Sequence variants of a minibinder against bacterial riboflavin kinase

Target, bacterial riboflavin kinase: MIGGIIVHGDGLGKTLGYPTANIDVEPSSVRFESGVYAARATLHGKIYDAALVIIQSPWKVEAHLLDYAGPDIYGQELRIEPIQRVSSLERYDDIDELKAKIGRDITLVRQVFEDVAIREDRDDHVL

Starting binder: MVEFRGIKKTNPLVLIAAAVRAKPNRRDLFVKAVKEDPKLELVEKYFYFGSIFYVVRDSKGNEFELNFDGDNARIDKV

Modelled complex:
């Protein structure tokens, strides 16, 4: 479980179609390796599927809430639980290559949650 | 605040970061200030996911990596 106040980030994800929330959290409280994770975020008691990005060096934690269409959430507390690491971080200096990578990562995150939904439906039909 | 390691607080890079970190256009201001400072060189800008990072060289040849996060800046000697 990772928790912190949502702060302003770089705005880069938003311009690429994937708005992100930066999470103000101490490096010592996060024991996950660098990567992109499928995760569940809690904001005001409501749960969202999310892509969680952990960058150990240089330090940064950011999250993209899937299908979030609400207002700006800066200054609010986000609690987020990593479920599964889906991708490694890759350094880019080309915006088009970066956008393609983010798109693939988001597809992988969605696949994790689709698989969970399928298993829940299958379990409901078992008898 | 500015969190920095391996660099003196009087270094132009720290002073620039402190001046711009909380401004809405901080990235444009940062790049302009570094390019205008004769003691600094912007070596590189790169991305991880939705995040932007800079590498800056000072007049002694030391390289530092900088990013912004919230109203904060972080600077680490490479």
């Amino acid at each position: 479980m990772i928790g912190g106040i949502i702060v302003h980030g770089d705005g880069l994800g938003k311009t690429l179609g994937y708005p992100t929330a930066n999470i103000d959290v101490e490096p010592s409280s996060v024991r996950f390796e660098s990567g992109v994770y499928a995760a569940r975020a809690t904001l005001h008691g409501k749960i969202y599927d999310a892509a969680l990005v952990i960058i150990q060096s240089p330090w940064k934690v950011e999250a993209h809430l899937l299908d979030y269409a609400g207002p700006d959430i800066y200054g609010q507390e986000l609690r987020i639980e990593p479920i599964q690491r889906v991708s490694s971080l890759e350094r880019y200096d080309d915006i088009d290559e970066l956008k393609a990578k983010i798109g693939r990562d988001i597809t992988l995150v969605r696949q994790v949650f689709e698989d969970v939904a399928i298993r829940e439906d299958r379990d409901d039909h078992v008898l | 605040m500015v969190e920095f390691r391996g660099i003196k607080k009087t270094n132009p890079l720290v002073l620039i970061a402190a001046a711009v970190r909380a401004k809405p256009n901080r990235r444009d201001l940062f790049v302009k200030a570094v390019k205008e400072d004769p003691k600094l060189e912007l070596v590189e800008k790169y991305f991880y996911f939705g995040s932007i990072f800079y590498v800056v060289r000072d007049s002694k040849g030391n390289e530092f990596e900088l990013n912004f996060d919230g109203d904060n800046a972080r600077i680490d000697k490479v």

All structures and binding changes described here come from a computational model that evaluates predicted interfaces, and none is measured.

1. Changing the starting binder's Glu44 to Lys and Ile52 to Lys is strongly disfavored by the calculation. In the parent sequence, Glu44 forms a salt bridge with target Arg91, and Ile52 rests against target Asp10 and Leu12. The variant cannot be placed reliably on the target, so its contacts are unknown. Repulsion from Arg91 and loss of nonpolar contact are both plausible causes.

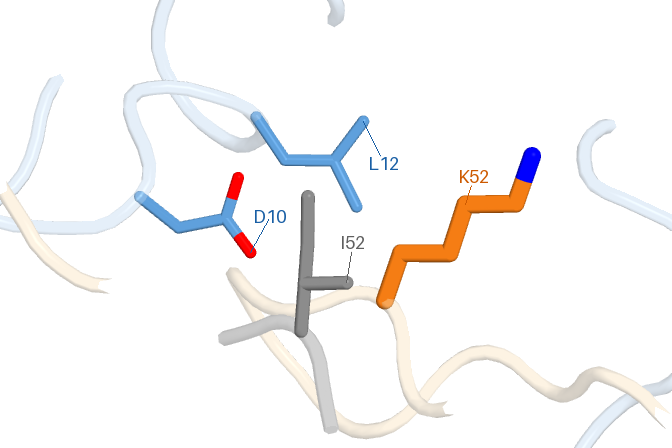
Binder Ile52 to Lys, with the old side chain in gray, the new one in orange, and target Asp10 and Leu12 in blue. Dashes in these pictures mark polar contacts in a single prediction; the discussion ignores those that don't recur across predictions.

2. With Phe49 to Trp, computed binding goes up. On its binder loop, Phe49 reaches target Thr20, Val36, Val53 and Ile102. The larger indole keeps these neighbors, adds target Ala51, His64, Asp105 and Ile106, and hydrogen bonds to Asp105. It probably fills a mostly hydrophobic pocket more completely while satisfying its ring NH. This variant becomes the parent sequence.

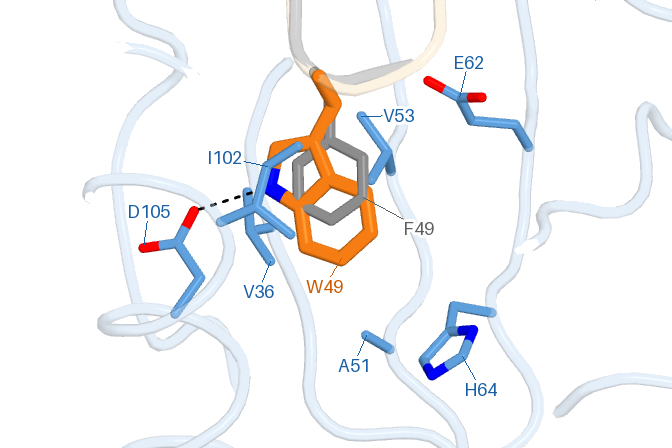
Binder Phe49 to Trp among target Val36, Ala51, Val53, His64, Ile102 and Asp105.

3. The predicted effect of Ile52 to Asn plus Leu66 to Thr is negative. Asn52, on the binder's third strand, keeps its contacts with target Asp10 and adds a hydrogen bond to it. On the fourth strand, Thr66 loses leucine's marginal contact with target Pro58, while binder Asn67 and Arg74 lose hydrogen bonds to the backbone of that target loop. The more polar residues may unsettle the sheet's fit, though their effects cannot be separated.

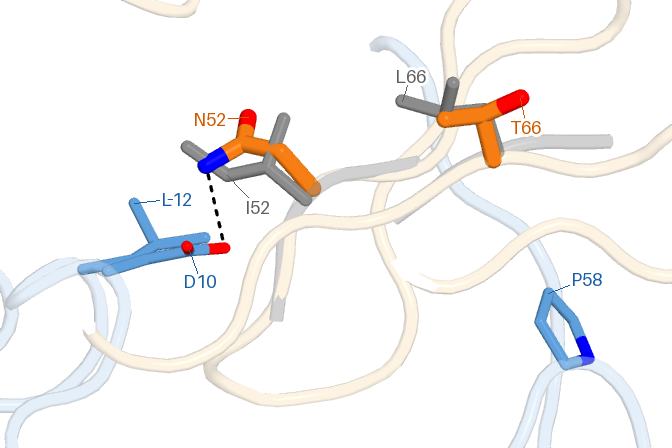
Binder Ile52 to Asn and Leu66 to Thr, with target Asp10, Leu12 and Pro58.

4. Pairing Phe47 to Ile with Gly50 to Asn sends computed binding down. Phe47, on the binder's second strand, lies against target Leu12, Asp93, Ile95 and Leu98. Isoleucine keeps the backbone hydrogen bond to target Tyr92 but no longer reaches Asp93 or Ile95. In the binder loop, Asn50 adds hydrogen bonds to target Thr20 and the Tyr18 backbone. Either these fail to compensate for the missing ring, or replacing glycine has its own cost.

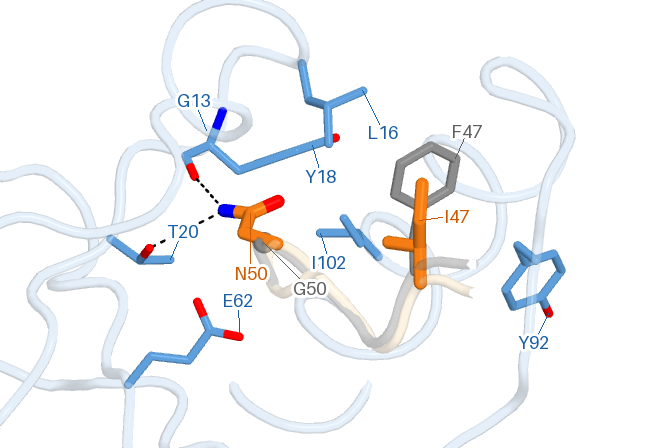
Binder Phe47 to Ile and Gly50 to Asn, near target Tyr18, Thr20, Glu62 and Tyr92.

5. The calculation disfavors Glu44 to Asp combined with Phe53 to Ser. Asp44 still pairs with target Arg91, but its negative charge now sits near target Asp93. On the third strand, serine gives up the contacts that Phe53 makes with target Ile55 and Pro58. Charge repulsion and an uncovered hydrophobic patch could each contribute.

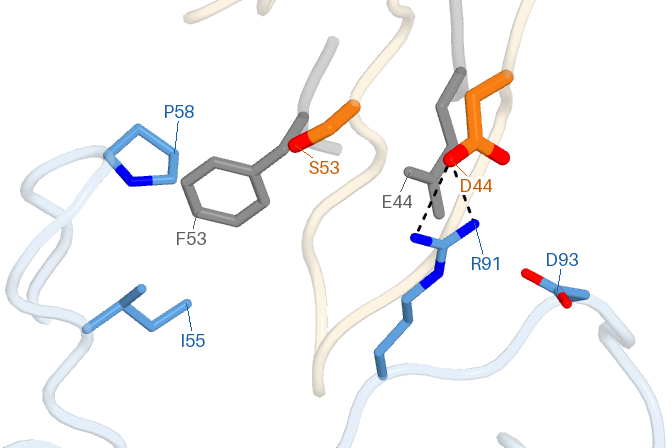
Binder Glu44 to Asp and Phe53 to Ser, with target Ile55, Pro58, Arg91 and Asp93.

6. Phe47 to Thr together with Gly70 to Leu has a large negative predicted effect. Thr47 hydrogen bonds to the target's Tyr92 backbone and still touches Leu12, but loses Asp93, Ile95 and Leu98. Leu70, in a binder loop, leans on target Val7 and His8 but lacks glycine's backbone hydrogen bond to His8. Both sites give something up, so the damage may be shared.

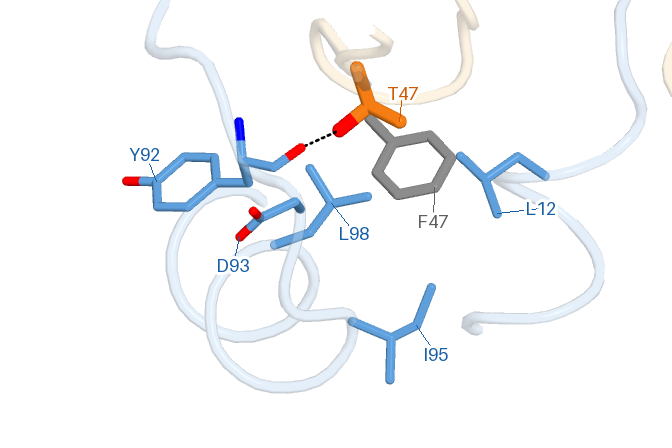
Binder Phe47 to Thr beside target Leu12, Tyr92, Asp93, Ile95 and Leu98.

7. For Gly50 to Ser with Arg74 to Tyr, computed binding drops. Ser50 adds side-chain hydrogen bonds to target Thr20 and Glu62, but nearby binder Ile52 loses its hold on target Asp10. On the fifth strand, Tyr74 stays against target Trp59 without arginine's hydrogen bond to its backbone. A side chain at position 50 may shift the neighboring strand, although this pair does not isolate that effect.

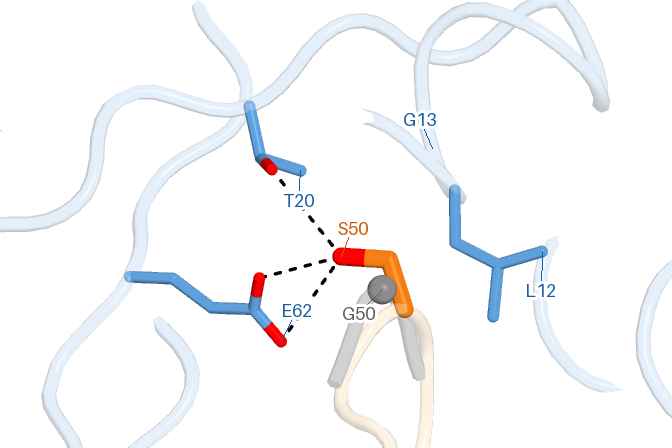
Binder Gly50 to Ser, with target Leu12, Gly13, Thr20 and Glu62.

8. On its own, Trp49 to Val makes computed binding fall sharply. The model finds no dependable bound arrangement for this variant. Valine is presumably too short to fill the pocket lined by target Val36, Val53 and Ile102, and its side chain cannot hydrogen bond to target Asp105. The predicted order here, Trp over Phe over Val, follows side-chain size.

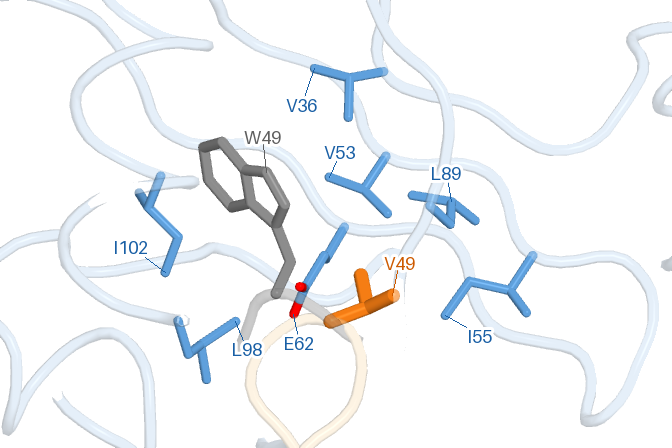
Binder Trp49 to Val amid target Val36, Val53, Ile55, Leu89, Leu98 and Ile102.

9. Tyr48 to Val plus Glu65 to Trp leaves computed binding essentially unchanged. On the second strand, Val48 retains target Ile55, Leu89 and Arg91 and loses Glu90. On the fourth, Trp65 remains beside target Pro58 but gives up glutamate's salt bridge to Arg91. Neither the tyrosine ring nor that bridge looks essential, though opposing effects could be canceling. The parent sequence stays the same.

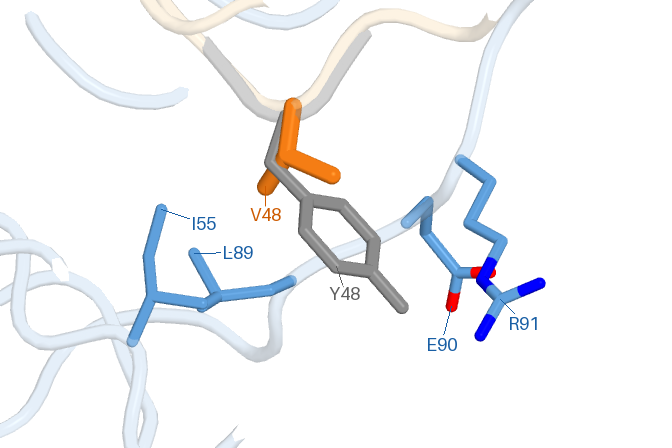
Binder Tyr48 to Val next to target Ile55, Leu89, Glu90 and Arg91.

10. The single mutation Gly70 to Phe is disfavored by the calculation. The ring meets target Val7 and His8, and the backbone hydrogen bond to His8 survives. However, binder Asn67 and Asp76 lose their hydrogen bonds to the target loop spanning Ser57 to Trp59. Taken with the leucine variant, this suggests that the binder loop benefits from glycine's small size or flexibility.

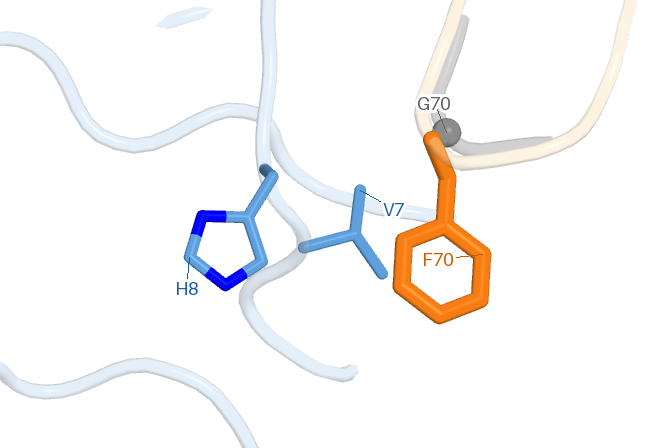
Binder Gly70 to Phe, with target Val7 and His8.

11. Mutating Tyr46 to Gln has a negative predicted effect. Both side chains extend from the second strand to touch target Arg91, and nothing is lost elsewhere, so the contacts do not explain the result. One possibility is that an aromatic ring offers arginine a better surface than a flexible amide does.

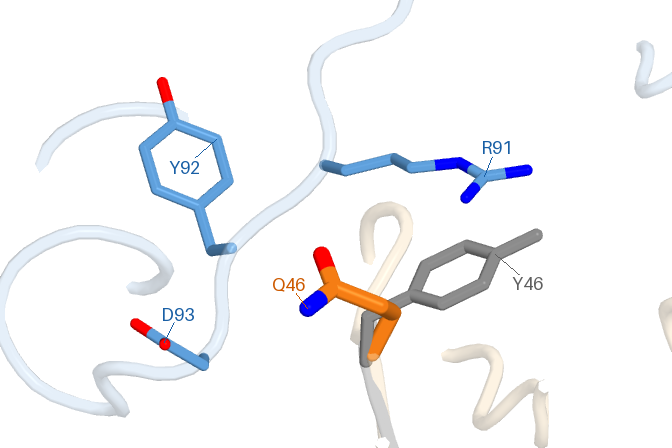
Binder Tyr46 to Gln near target Arg91, Tyr92 and Asp93.

12. With Ile52 to Thr alone, computed binding goes down. Threonine preserves the backbone hydrogen bond to target Asp10 but loses isoleucine's snug contact with that residue. Next door, binder Ser51 loses its hydrogen bond to target Glu62. Isoleucine and threonine are both beta-branched and suit a strand, so nonpolar bulk is the likelier requirement, consistent with the Lys and Asn variants.

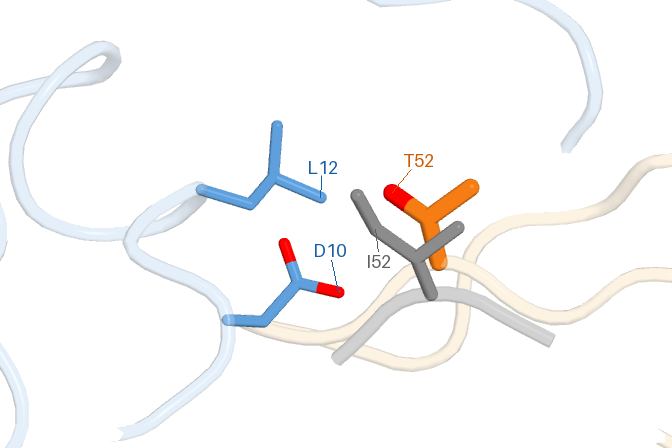
Binder Ile52 to Thr, with target Asp10 and Leu12.

13. A variant carrying Glu44 to Trp and Arg74 to Val is disfavored by the calculation. Trp44 touches target Arg91 without the salt bridge, and Val74 no longer reaches target Trp59. Binder Trp49 also sits differently, gaining target Leu89 while losing close contact with Ala51, His64 and Asp105. The cost may therefore include a poorer fit in the pocket.

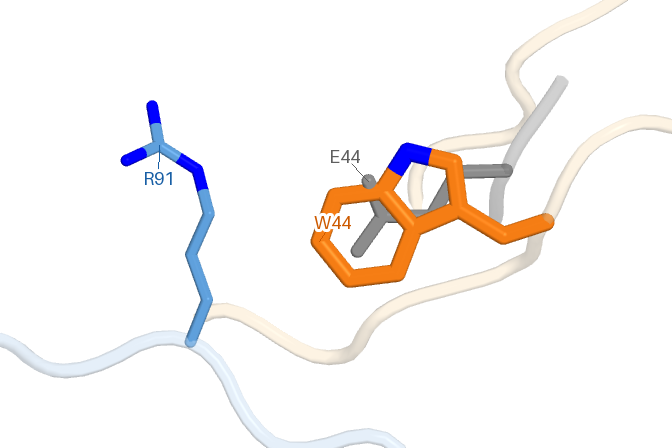
Binder Glu44 to Trp beside target Arg91.

14. Lys45 to His along with Phe47 to Ile lowers computed binding. Lys45, on the second strand, only grazes target Asp93, and histidine makes no lasting contact. Ile47 again misses target Asp93 and Ile95, as in variant 4. That repetition points toward the lost aromatic ring, although position 47 is not changed alone in either case.

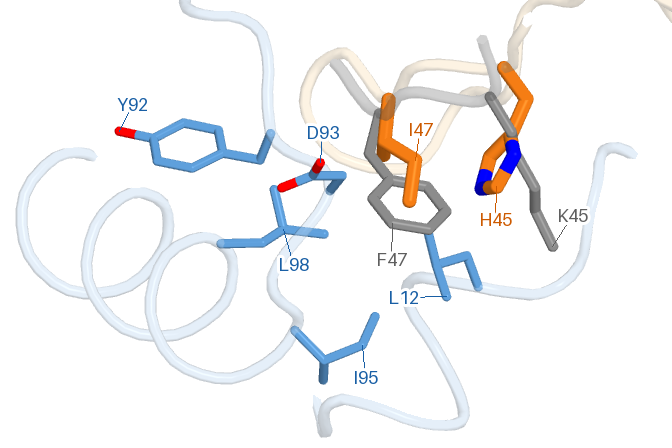
Binder Phe47 to Ile and Lys45 to His, with target Leu12, Tyr92, Asp93, Ile95 and Leu98.

15. For Tyr46 to Asp and Asp76 to Trp, the predicted effect is negative. Asp46 gains a salt bridge to target Arg91. On the fifth strand, Trp76 spreads over target Ser57, Pro58 and Trp59 but forfeits the hydrogen bond to Ser57. Elsewhere, binder Arg27 loses its salt bridge to target Asp10, and binder Tyr48 leaves target Ile55. The new interactions apparently do not repay these losses.

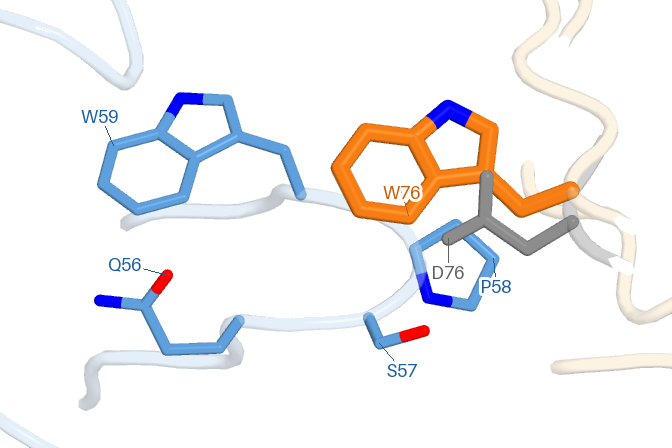
Binder Asp76 to Trp alongside target Gln56, Ser57, Pro58 and Trp59.

16. Tyr48 to Ile combined with Asp69 to Ser is strongly favored by the calculation. Ile48 keeps target Ile55, Leu89 and Arg91 while dropping Glu90. Ser69, on the fourth strand, keeps the hydrogen bond to target Asn22 and touches target Lys60. Isoleucine may suit the strand and its aliphatic neighbors, and serine may be cheaper to bury than a carboxylate. The modest contact changes do not account for the size of the gain or show which mutation supplies it. Both join Trp49 in the parent sequence.

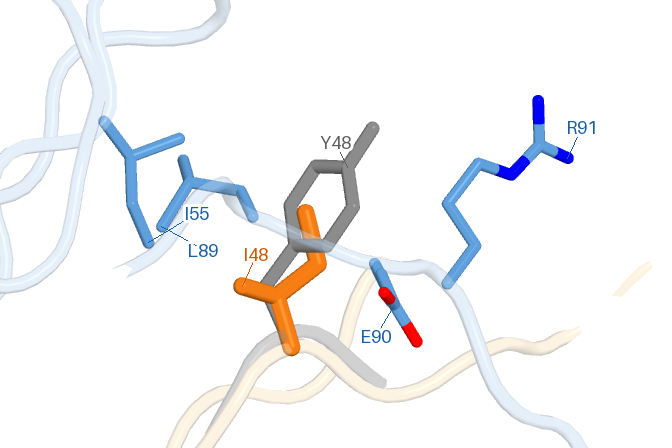
Binder Tyr48 to Ile, with target Ile55, Leu89, Glu90 and Arg91.

17. Adding Glu65 to Ala and Asn67 to Thr raises computed binding. Both lie on the fourth strand, where alanine is enough to maintain contact with target Pro58. Thr67 exchanges asparagine's hydrogen bonds to the target's Pro58 and Trp59 backbone for close contact with Pro58 and Lys60 and a hydrogen bond to Lys60. Threonine's preference for strands may help, as may trimming position 65. The pair is carried into the parent sequence.

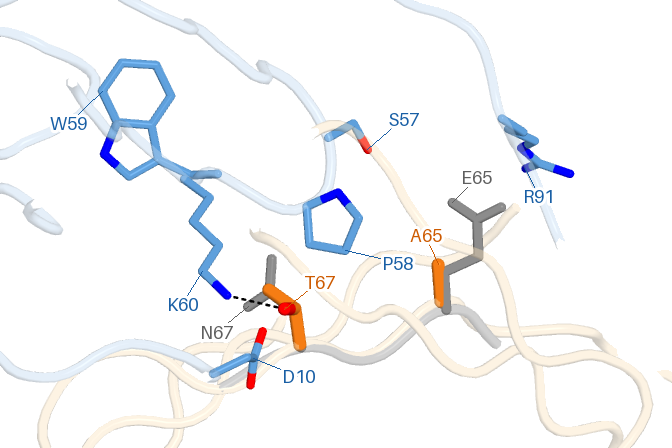
Binder Asn67 to Thr and Glu65 to Ala, near target Pro58, Trp59, Lys60 and Arg91.

18. Arg27 to Glu has no appreciable predicted effect. From the binder's second helix, arginine forms a salt bridge with target Asp10 and a hydrogen bond to its backbone, whereas glutamate puts a like charge nearby. A new salt bridge between binder Arg74 and target Glu26 might compensate, or the original pairing may contribute little. The parent sequence keeps Arg27.

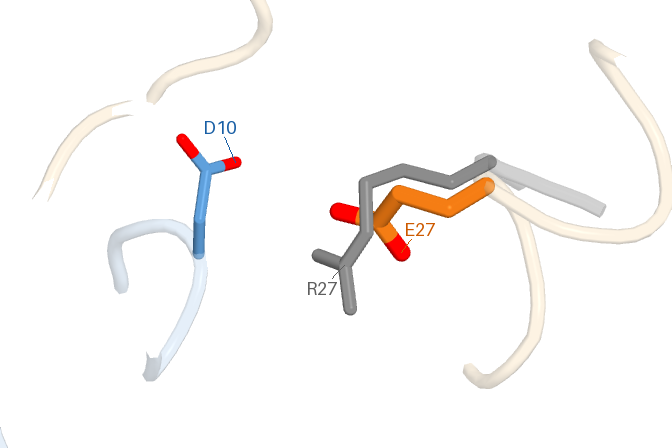
Binder Arg27 to Glu beside target Asp10.

The best design overall is variant 17, with computed binding far above that of the start. It carries Tyr48 to Ile, Phe49 to Trp, Glu65 to Ala, Asn67 to Thr and Asp69 to Ser.

Final binder: MVEFRGIKKTNPLVLIAAAVRAKPNRRDLFVKAVKEDPKLELVEKYFIWGSIFYVVRDSKGNEFALTFSGDNARIDKV

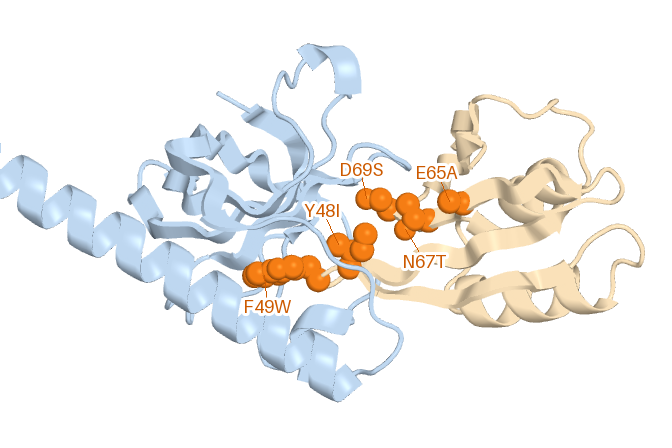
The whole final complex, with the target in pale blue, the binder in pale orange and the side chains that differ from the start as orange spheres.

Against this target, the predictions favor an interface built around binder positions 46 to 53. The clearest preference is Trp49, which fills the pocket around target Val36, Val53 and Ile102 and hydrogen bonds to Asp105. Single mutations also support an aromatic Tyr46 against target Arg91 and a nonpolar Ile52 near target Asp10 and Leu12. Paired mutations suggest keeping the rings of Phe47 and Phe53 on their hydrophobic patches, a branched aliphatic Ile48 against target Ile55 and Leu89, and Glu44 opposite target Arg91.

Along the binder's fourth strand, the calculation favors compact, uncharged residues, with the evidence again coming from pairs: Ala65 by target Pro58, Thr67 bonded to target Lys60, and Ser69 bonded to target Asn22. It prefers glycine at binder position 70 and, less certainly, at 50. The changes to avoid, by these predictions, are shrinking the aromatic anchors, making position 52 polar and adding side chains to those loop glycines, even when the replacement offers an extra hydrogen bond or salt bridge.